The target here is a Peptidase A2 domain-containing protein from Glomeromycetes, and the sequence below may be just one domain of it. The A2 family consists of aspartic proteases, the class that includes the retroviral proteases. Every structure and every verdict on binding in this post comes from computation; nothing was measured at the bench.

Target sequence: MKSFSCKINKVPVTVILDSGANCNVIGDEVVNGVGLKIDDTSDTEIYNPSKFDILGVIREIEISILSQGPKWKQVKITDIFVSNQSQLKFVLVLGQPWFQENAMKVDFPNKTLTLLDGTNISLVIGPGIPPPTQLNQ

The binder is a nanobody, a single antibody domain that reaches its target mostly through three loops, CDR1, CDR2 and CDR3. Residues in both proteins are counted straight along the chain, not by an antibody numbering scheme.

Starting binder: QVQLVESGGGLVRPGGSLRLSCAASGSLDGVEVMGWYRQAPGKQRELVARIDDDDELEYADSVKGRFTISRDNAKNAVYLQMNSLKPEDTAVYYCNAVLDEELIVFYWGQGTQVTVSS

Co-folded model of the target and the binder:
């Protein structure tokens, strides 16, 4: 499992990278703990590709990541589904939509994610939280 | 595991003051942020004030100048001094702690009611 720490509204949050996931997911404890608001989707249809119910959608957030430089890099994440699944409640999961827009490569030997703009982010590789396979079935 | 227990809530008239206390039991090793959030009926929980491990402070705009967060590391406690209270401050107030425990984990107290009314 590949992860790194970011900040949302200056609060640290664990980010899980899952290129196999069909969507971005944020745990409800993170939403509450960083002070995010779930967006009103009454006038918008948003497809839910997961196999589980969601509490709602956050259309856009900005996260801050400390790059290897070191420099703080601001990154926007769109269409984030809010989950109360116990294995996801404390994390932000970046799925395939985020990878397609932002990631150039993942370098396992050097434990590095390189963004399209060349920004390098250090990764933690470990057993951690089980992969969110429920999102792809 | 960390347990958080709030106290000091109650009923107060507009313009009054309250001091909320949050006592932590268990280890705070790895604590990154502690703070106070509130939730009024029918609303989402919102930030009131927080303090990080470098003593950097953040307040919601609606409470700036009226509320003060502080901590006492010797007592393992965080406080919220609330002055010039308004009916809009009526809510359940929750203590929060954010710890780095192999991954970032959020702890919450059970909440204490603050009611501001005539």
């Amino acid at each position: 499992m590949k992860s790194f720490s970011c900040k949302i509204n200056k609060v640290p949050v664990t980010v899980i990278l899952d290129s196999g996931a069909n969507c971005n997911v944020i745990g409800d404890e993170v939403v509450n703990g960083v002070g995010l608001k779930i967006d009103d989707t009454s006038d918008t249809e948003i497809y839910n590709p997961s196999k589980f119910d969601i509490l709602g959608v956050i259309r856009e957030i900005e996260i801050s990541i400390l790059s290897q430089g070191p420099k703080w890099k601001q990154v926007k994440i769109t269409d984030i589904f809010v989950s109360n699944q116990s294995q996801l409640k404390f994390v932000l999961v970046l799925g395939q939509p985020w990878f397609q827009e932002n990631a150039m490569k993942v370098d396992f030997p050097n434990k590095t994610l390189t963004l399209l703009d060349g920004t390098n982010i250090s990764l933690v590789i470990g057993p951690g939280i089980p992969p969110p396979t429920q999102l792809n079935q | 595991q960390v347990q958080l227990v709030e106290s000091g809530g109650g009923l107060v008239r507009p313009g009054g003051s309250l001091r909320l206390s949050c006592a932590a039991s268990g280890s705070l090793d790895g604590v990154e942020v502690m703070g106070w959030y509130r939730q009024a009926p029918g609303k989402q929980r919102e930030l009131v004030a927080r303090i990080d491990d470098d003593d950097e402070l953040e307040y919601a705009d609606s409470v700036k100048g009226r509320f003060t967060i502080s901590r006492d590391n010797a007592k393992n406690a965080v406080y919220l001094q609330m002055n010039s209270l308004k009916p809009e401050d009526t809510a359940v107030y929750y203590c929060n702690a954010v710890l780095d425990e192999e991954l970032i984990v959020f702890y919450w107290g059970q909440g204490t009611q603050v009611t501001v009314s005539s």

The site is a mostly greasy patch on the target. One side is a strand, Val11 to Thr14, with Asn9 and Lys10 leading into it. Beside it lies a short helix, Glu29 to Val34, running into a loop from Gly35 to Ile38. Phe90 and Ile129 complete the surface. Much of it is hydrophobic, Lys10 and Glu29 bring charge, and exposed backbone offers hydrogen bonds. The model can't place the starting binder here with any confidence, so its contacts can't be trusted yet. That binder is the first working design.

The first design carries L103F + I104R, two neighbors in CDR3. Neither original side chain has a reliable contact to lose. If both mutations are made, the binder is predicted to bind the target worse. The new pose is uncertain too, so contacts don't explain the drop. Putting a positive charge in a hydrophobic stretch is one plausible cost. The working design stays as it was.

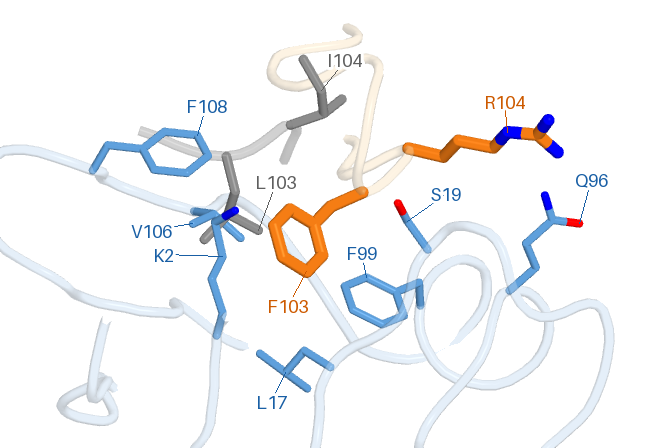
L103F + I104R with the old binder laid onto the new pose, old side chains in gray, new ones in orange, and the target's Lys2, Leu17, Ser19, Gln96, Phe99, Val106 and Phe108 in blue. The close-ups each come from a single predicted structure, whose polar contacts are dashed; the discussion ignores those that don't recur across predictions.

Next is F106W, near the end of CDR3. Phe106 has no dependable contact in the working design. Assuming the binder acquires this mutation, the complex with the target is expected to be less stable. Trp106 isn't placed confidently either. Tryptophan is also aromatic but larger, so it may simply be too bulky here. The mutation is dropped.

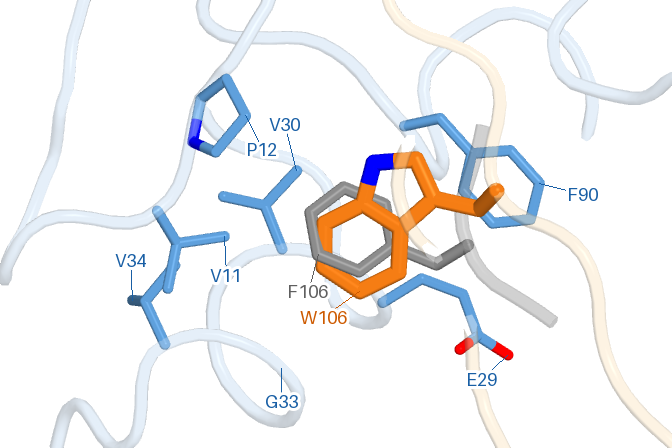
F106W beside the target's Val11, Pro12, Glu29, Val30, Gly33, Val34 and Phe90.

Let's talk about L103F, this time on its own. Leu103 still has no contact we can rely on. The mutation is predicted to hurt binding to the target. Phe103 gains no trustworthy contact, and a flat, bulky ring may suit this spot less well than a compact aliphatic chain. The working design keeps Leu103.

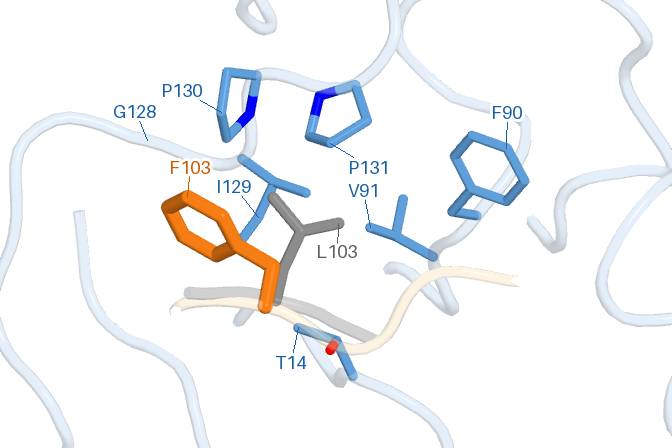
L103F beside the target's Thr14, Phe90, Val91, Gly128, Ile129, Pro130 and Pro131.

The next design pairs E32L in CDR1 with V98L at the start of CDR3. One swaps a negative charge for a greasy side chain; the other lengthens a chain that is already greasy. Neither old residue has a firm contact. Together, E32L + V98L are predicted to be roughly neutral for binding. The pose remains unsure, and a small gain from one could be hiding a small loss from the other. Neither is carried forward.

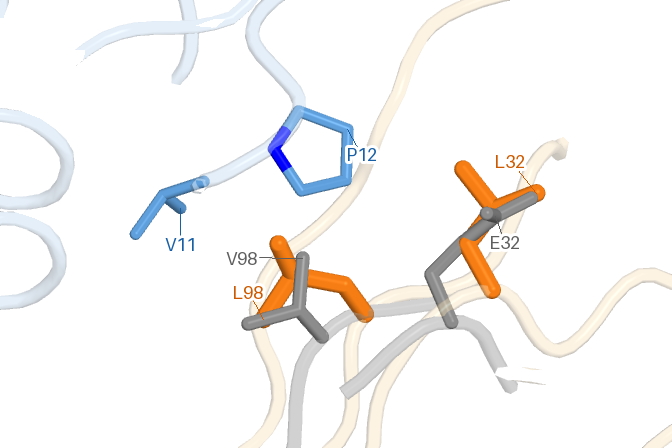
E32L + V98L beside the target's Val11 and Pro12.

Back at position 106, the mutation is now F106L, which keeps the side chain hydrophobic but removes the ring. Phe106 is still without a reliable contact. With F106L, the association of this binder with the target seems to deteriorate, according to the prediction. Leu106 isn't confidently placed, so the reason is a guess: the smaller, ringless side chain may fill the space less well. Phe106 stays.

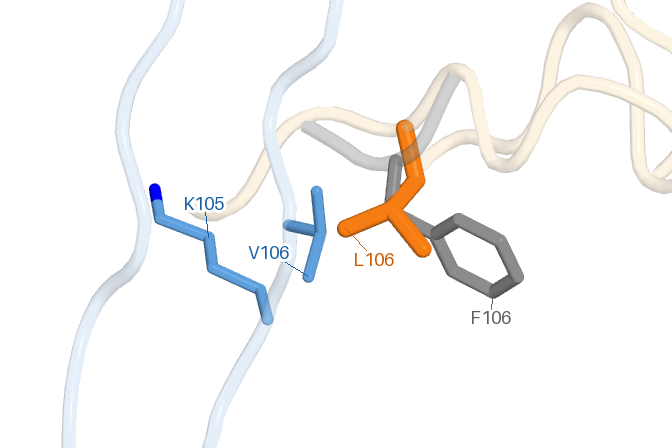
F106L with the old binder laid onto the new pose, beside the target's Lys105 and Val106.

D52F moves to CDR2, where Asp52 sits in a run of acidic residues and has no dependable contact. If this mutation is made, the binder is predicted to bind the target far better. The model now settles on a confident pose, with Phe52 resting against the target's Lys10. A large hydrophobic side chain can cover the greasy part of a lysine, which may be what helps. D52F joins the working design, and from here its contacts can be read.

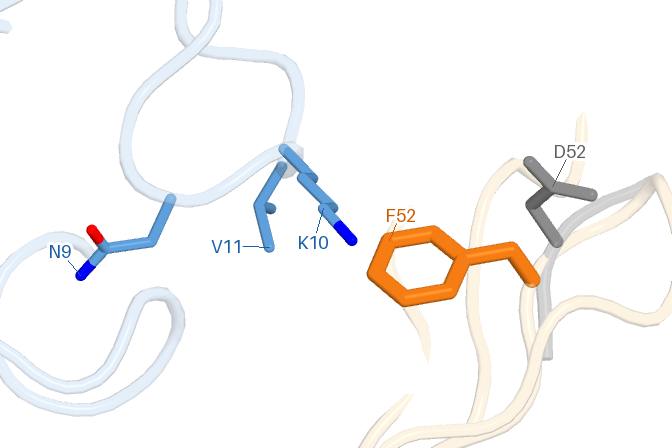
D52F beside the target's Asn9, Lys10 and Val11.

I104V trims one carbon from a CDR3 side chain. Ile104 lies against the target's Pro12, Val13 and Thr14, while its backbone hydrogen-bonds to Thr14. Assuming the binder acquires I104V, the complex is predicted to be less stable. Val104 keeps the backbone bond and its hold on Pro12 and Val13, but no longer covers Thr14. Asp100 picks up a contact with Pro12, apparently not enough to compensate. The smaller side chain probably fills the surface less fully. Ile104 stays.

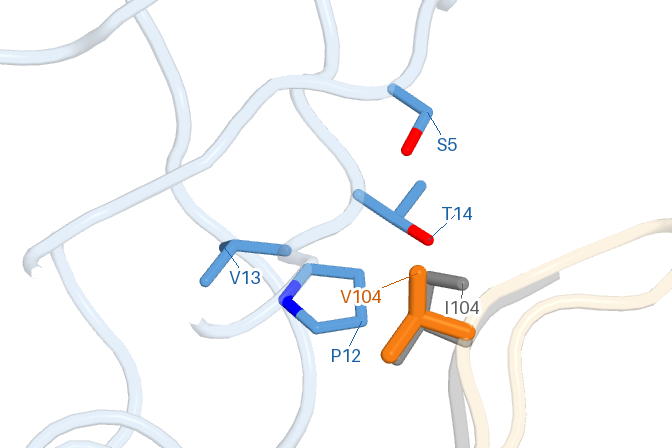
I104V beside the target's Ser5, Pro12, Val13 and Thr14.

Let's talk about E58I + I104Q. Glu58, in CDR2, forms a salt bridge with the target's Lys10, and Ile104 has the contacts just described. The pair is predicted to hurt binding badly, and the confident pose is gone. The design gives up a charge pairing and also puts a polar side chain on a greasy surface. Either could be responsible, and this design can't separate them. Both are dropped.

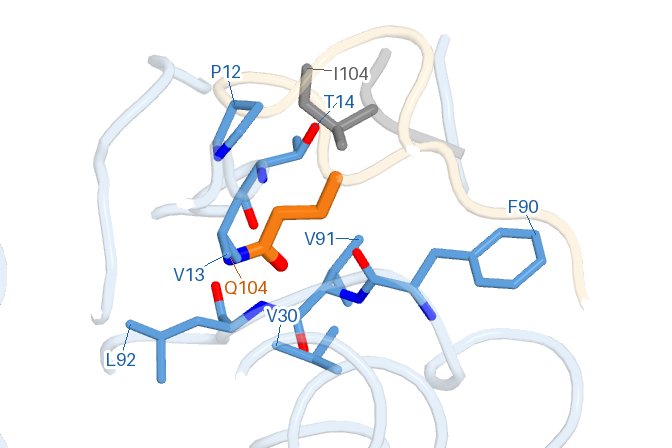
The I104Q part of E58I + I104Q, with the variant laid onto the earlier design's pose, beside the target's Pro12, Val13, Thr14, Val30, Phe90, Val91 and Leu92.

V98T is a subtle swap: threonine has nearly valine's shape, but carries a hydroxyl group. Val98 nestles against the target's Val11 and Pro12. V98T is predicted to be strongly unfavorable for binding, and the model loses its confident placement. A likely reason is that the added polarity is poorly suited to a hydrophobic contact. Val98 is kept.

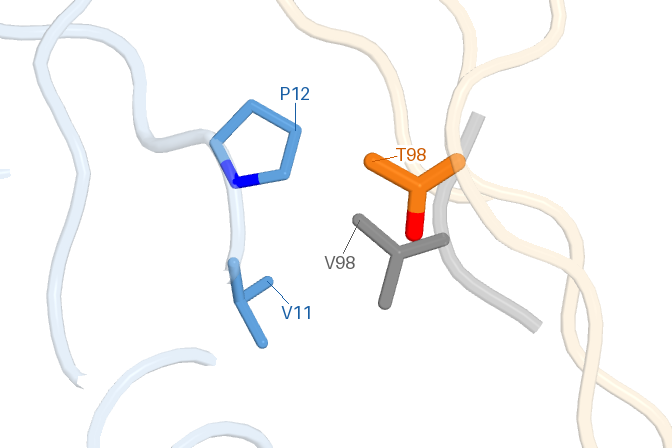
V98T beside the target's Val11 and Pro12.

R50D changes a long, positive side chain at the edge of CDR2 into a short, negative one. Arg50's side chain hydrogen-bonds to the backbone of the target's Asn9. With R50D, the association seems to deteriorate sharply in the prediction, and no clear pose survives. Aspartate is probably too short to make the same reach. The working design keeps Arg50.

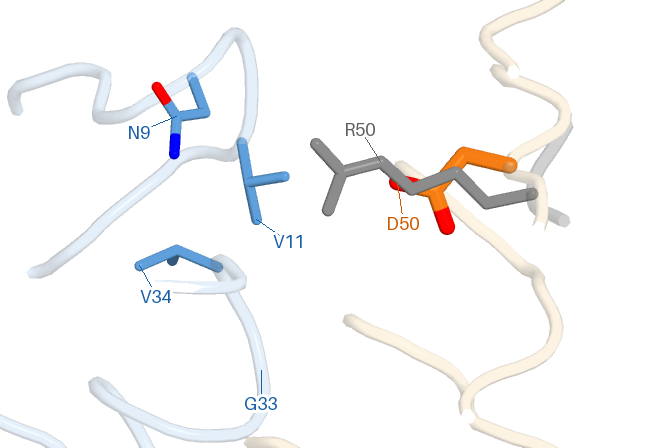
R50D beside the target's Asn9, Val11, Gly33 and Val34.

The next design combines E58W in CDR2 with L103N in CDR3. Glu58 has its salt bridge to Lys10, and Leu103 covers the target's Thr14 and Ile129. If both mutations are made, the binder is predicted to bind far worse, again without a confident pose. Losing the charge pairing and placing a polar amide on a greasy contact are both reasonable suspects, but their shares are unknown. Neither mutation is kept.

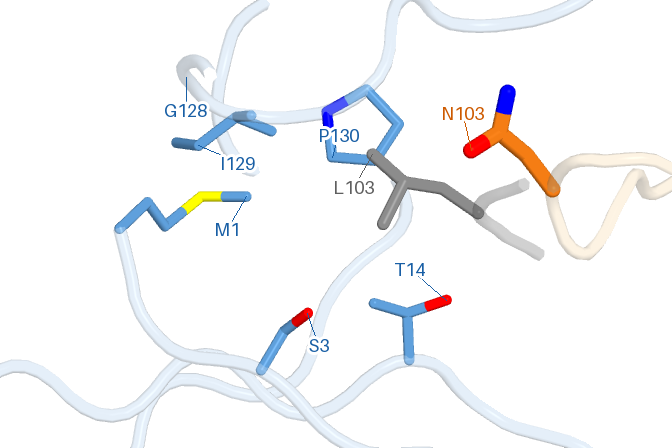
The L103N part of E58W + L103N, beside the target's Met1, Ser3, Thr14, Gly128, Ile129 and Pro130.

F52L tests whether position 52 needs an aromatic ring. Phe52 leans on the target's Lys10. Assuming the binder acquires F52L, the complex is predicted to be about as stable as before. Leu52 still covers Lys10, and Asp53 gains a salt bridge with Lys7. In exchange, Gln44 loses its hydrogen bond to the backbone of Leu36, and Leu103 loses touch with Ile129. Hydrophobic bulk seems to matter more here than the ring. Phe52 remains.

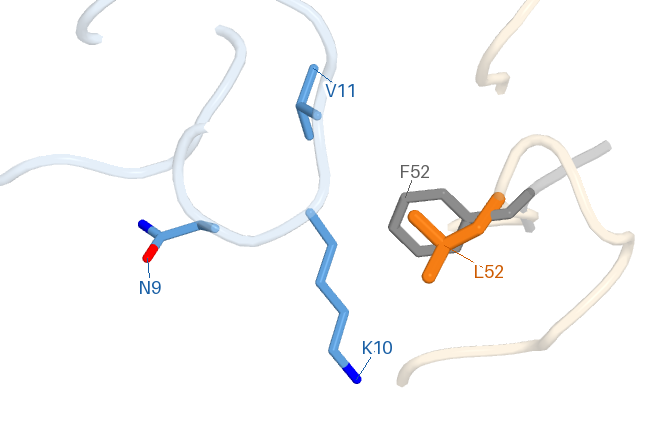
F52L beside the target's Asn9, Lys10 and Val11.

Let's talk about E58Q. It keeps nearly the same size and shape but removes the charge, and with it Glu58's salt bridge to Lys10. The mutation is predicted to help binding a great deal. Gln58's side chain now hydrogen-bonds to the backbone of Asn9, a bond Arg50 gives up. Arg50 and Phe52 both settle against Val11, and Asp54 takes over the salt bridge with Lys10. A neutral side chain probably suits the backbone here, while another acid answers the lysine. E58Q is carried forward.

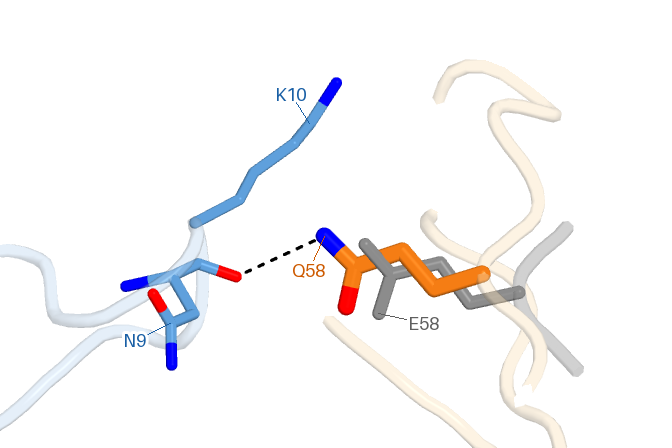
E58Q beside the target's Asn9 and Lys10.

V31L + L103I are both gentle reshufflings of greasy side chains, one in CDR1 and one in CDR3. Val31 has no lasting contact with the target, while Leu103 covers Thr14. Together, they are predicted to be favorable for binding, a plain gain. Leu31 still touches nothing steadily, but Ile103 reaches Thr14, Phe90 and Ile129. The added hydrophobic contact is a likely source of the gain, though the two were never tried apart. Both join the working design.

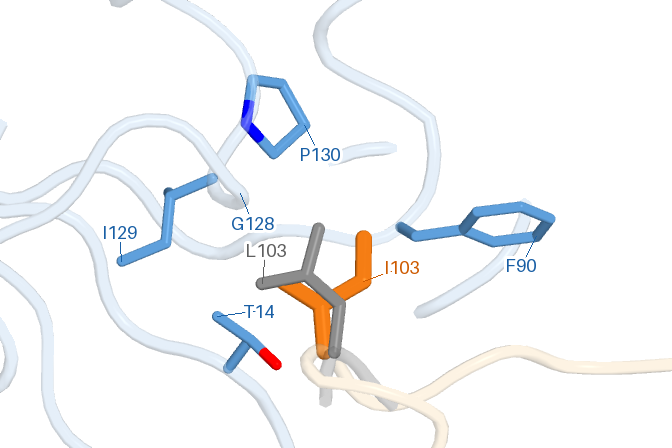
The L103I part of V31L + L103I, beside the target's Thr14, Phe90, Gly128, Ile129 and Pro130.

V33A shortens a CDR1 side chain that only grazes the target's Pro12. With V33A, the association seems to deteriorate severely, as predicted. Ala33 has no steady contact, and Arg50's hydrogen bond shifts from the backbone of Val34 to that of Gly33. These changes look too small to explain so large a drop. Val33 may matter more for supporting the binder's own loops, but the contacts can't show that. It stays.

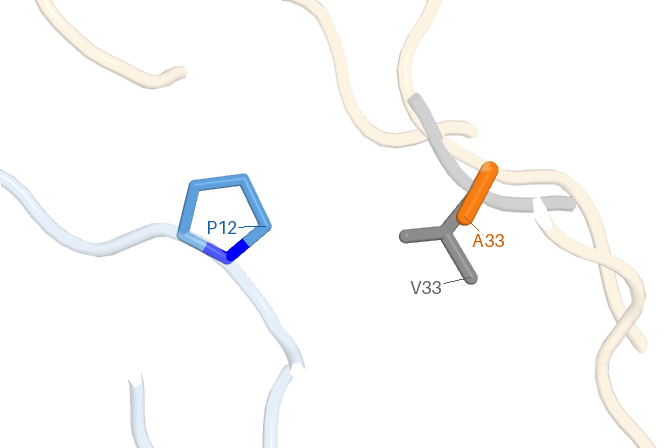
V33A beside the target's Pro12.

Q58N keeps the amide but shortens the side chain by one carbon. Gln58 holds the backbone of Asn9. If Q58N is made, the binder is predicted to bind the target far worse. Asn58 makes no lasting contact. Arg50 recovers the hydrogen bond to Asn9, and Phe106 reaches Val34, yet neither seems to make up the loss. The likeliest problem is reach. Gln58 is kept.

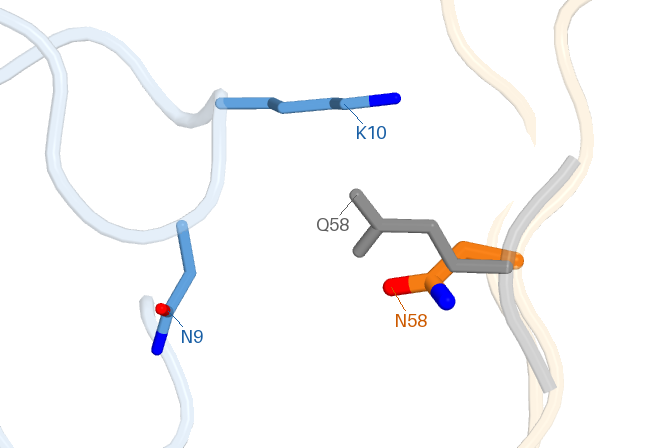
Q58N beside the target's Asn9 and Lys10.

Finally, Q58S + I103V shrink two side chains at once. Gln58 holds the backbone of Asn9, and Ile103 covers Thr14, Phe90 and Ile129. Assuming the binder acquires both, the complex is predicted to be far less stable, and the confident pose disappears. Serine is short and valine offers less greasy surface, so either loss could contribute. Both are dropped.

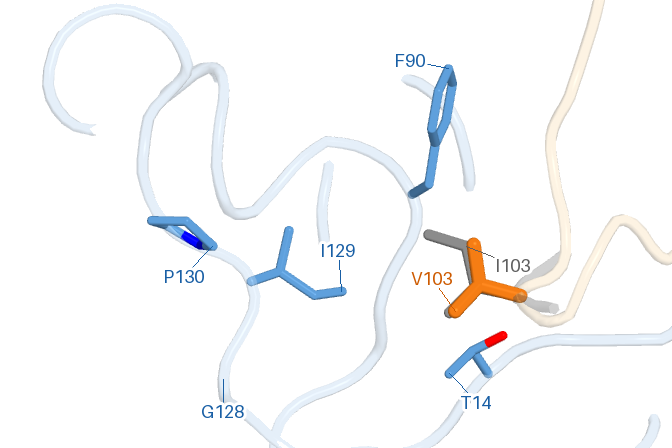
The I103V part of Q58S + I103V, beside the target's Thr14, Phe90, Gly128, Ile129 and Pro130.

The best design therefore carries D52F, E58Q, V31L and L103I, and is predicted to bind far better than the starting binder.

Final binder: QVQLVESGGGLVRPGGSLRLSCAASGSLDGLEVMGWYRQAPGKQRELVARIFDDDELQYADSVKGRFTISRDNAKNAVYLQMNSLKPEDTAVYYCNAVLDEEIIVFYWGQGTQVTVSS

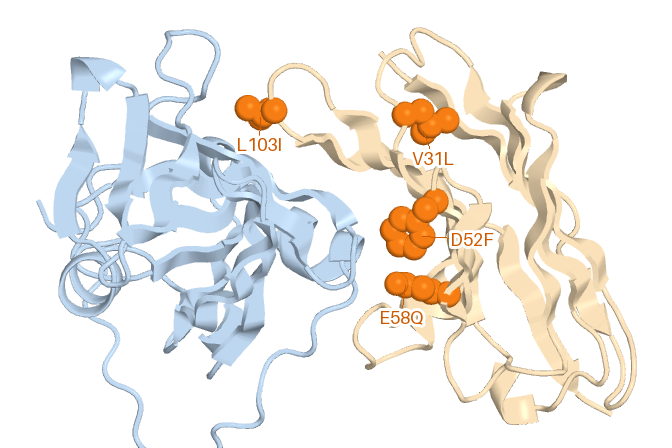
The whole final complex, with the target in pale blue, the binder in pale orange, and the side chains that differ from the start as orange spheres.

So what does this target want from a binder? The predictions favor a greasy CDR3 across the strand and Phe90. Position 98 wants valine; threonine fares far worse. Position 104 wants isoleucine, since even valine loses ground, and the designs with glutamine or arginine there also fall, though each carried a second mutation. Position 103 looks best as isoleucine, with the caveat that it arrived alongside V31L. Position 106 prefers phenylalanine to both tryptophan and leucine, and in the final model it touches Val11, Val30, Gly33 and Phe90.

In CDR2, position 52 wants hydrophobic bulk over Lys10, from phenylalanine or leucine. Position 58 wants glutamine, long enough to reach the backbone of Asn9 and free of charge. Lys10 still gets an acidic partner, Glu56 in the final model. Arg50 should stay; its side chain now hydrogen-bonds to the backbone of Val34. Val33 should stay as well, even though its contacts don't say why.

The framework helps too: Tyr37 and Gln44 hydrogen-bond to the target's backbone at Gly33, Leu36 and Ile38, and Trp108 bonds to Glu29. What to avoid, on these predictions, is polar or charged side chains in the greasy center of CDR3, and shortened ones where reach or bulk is doing the work.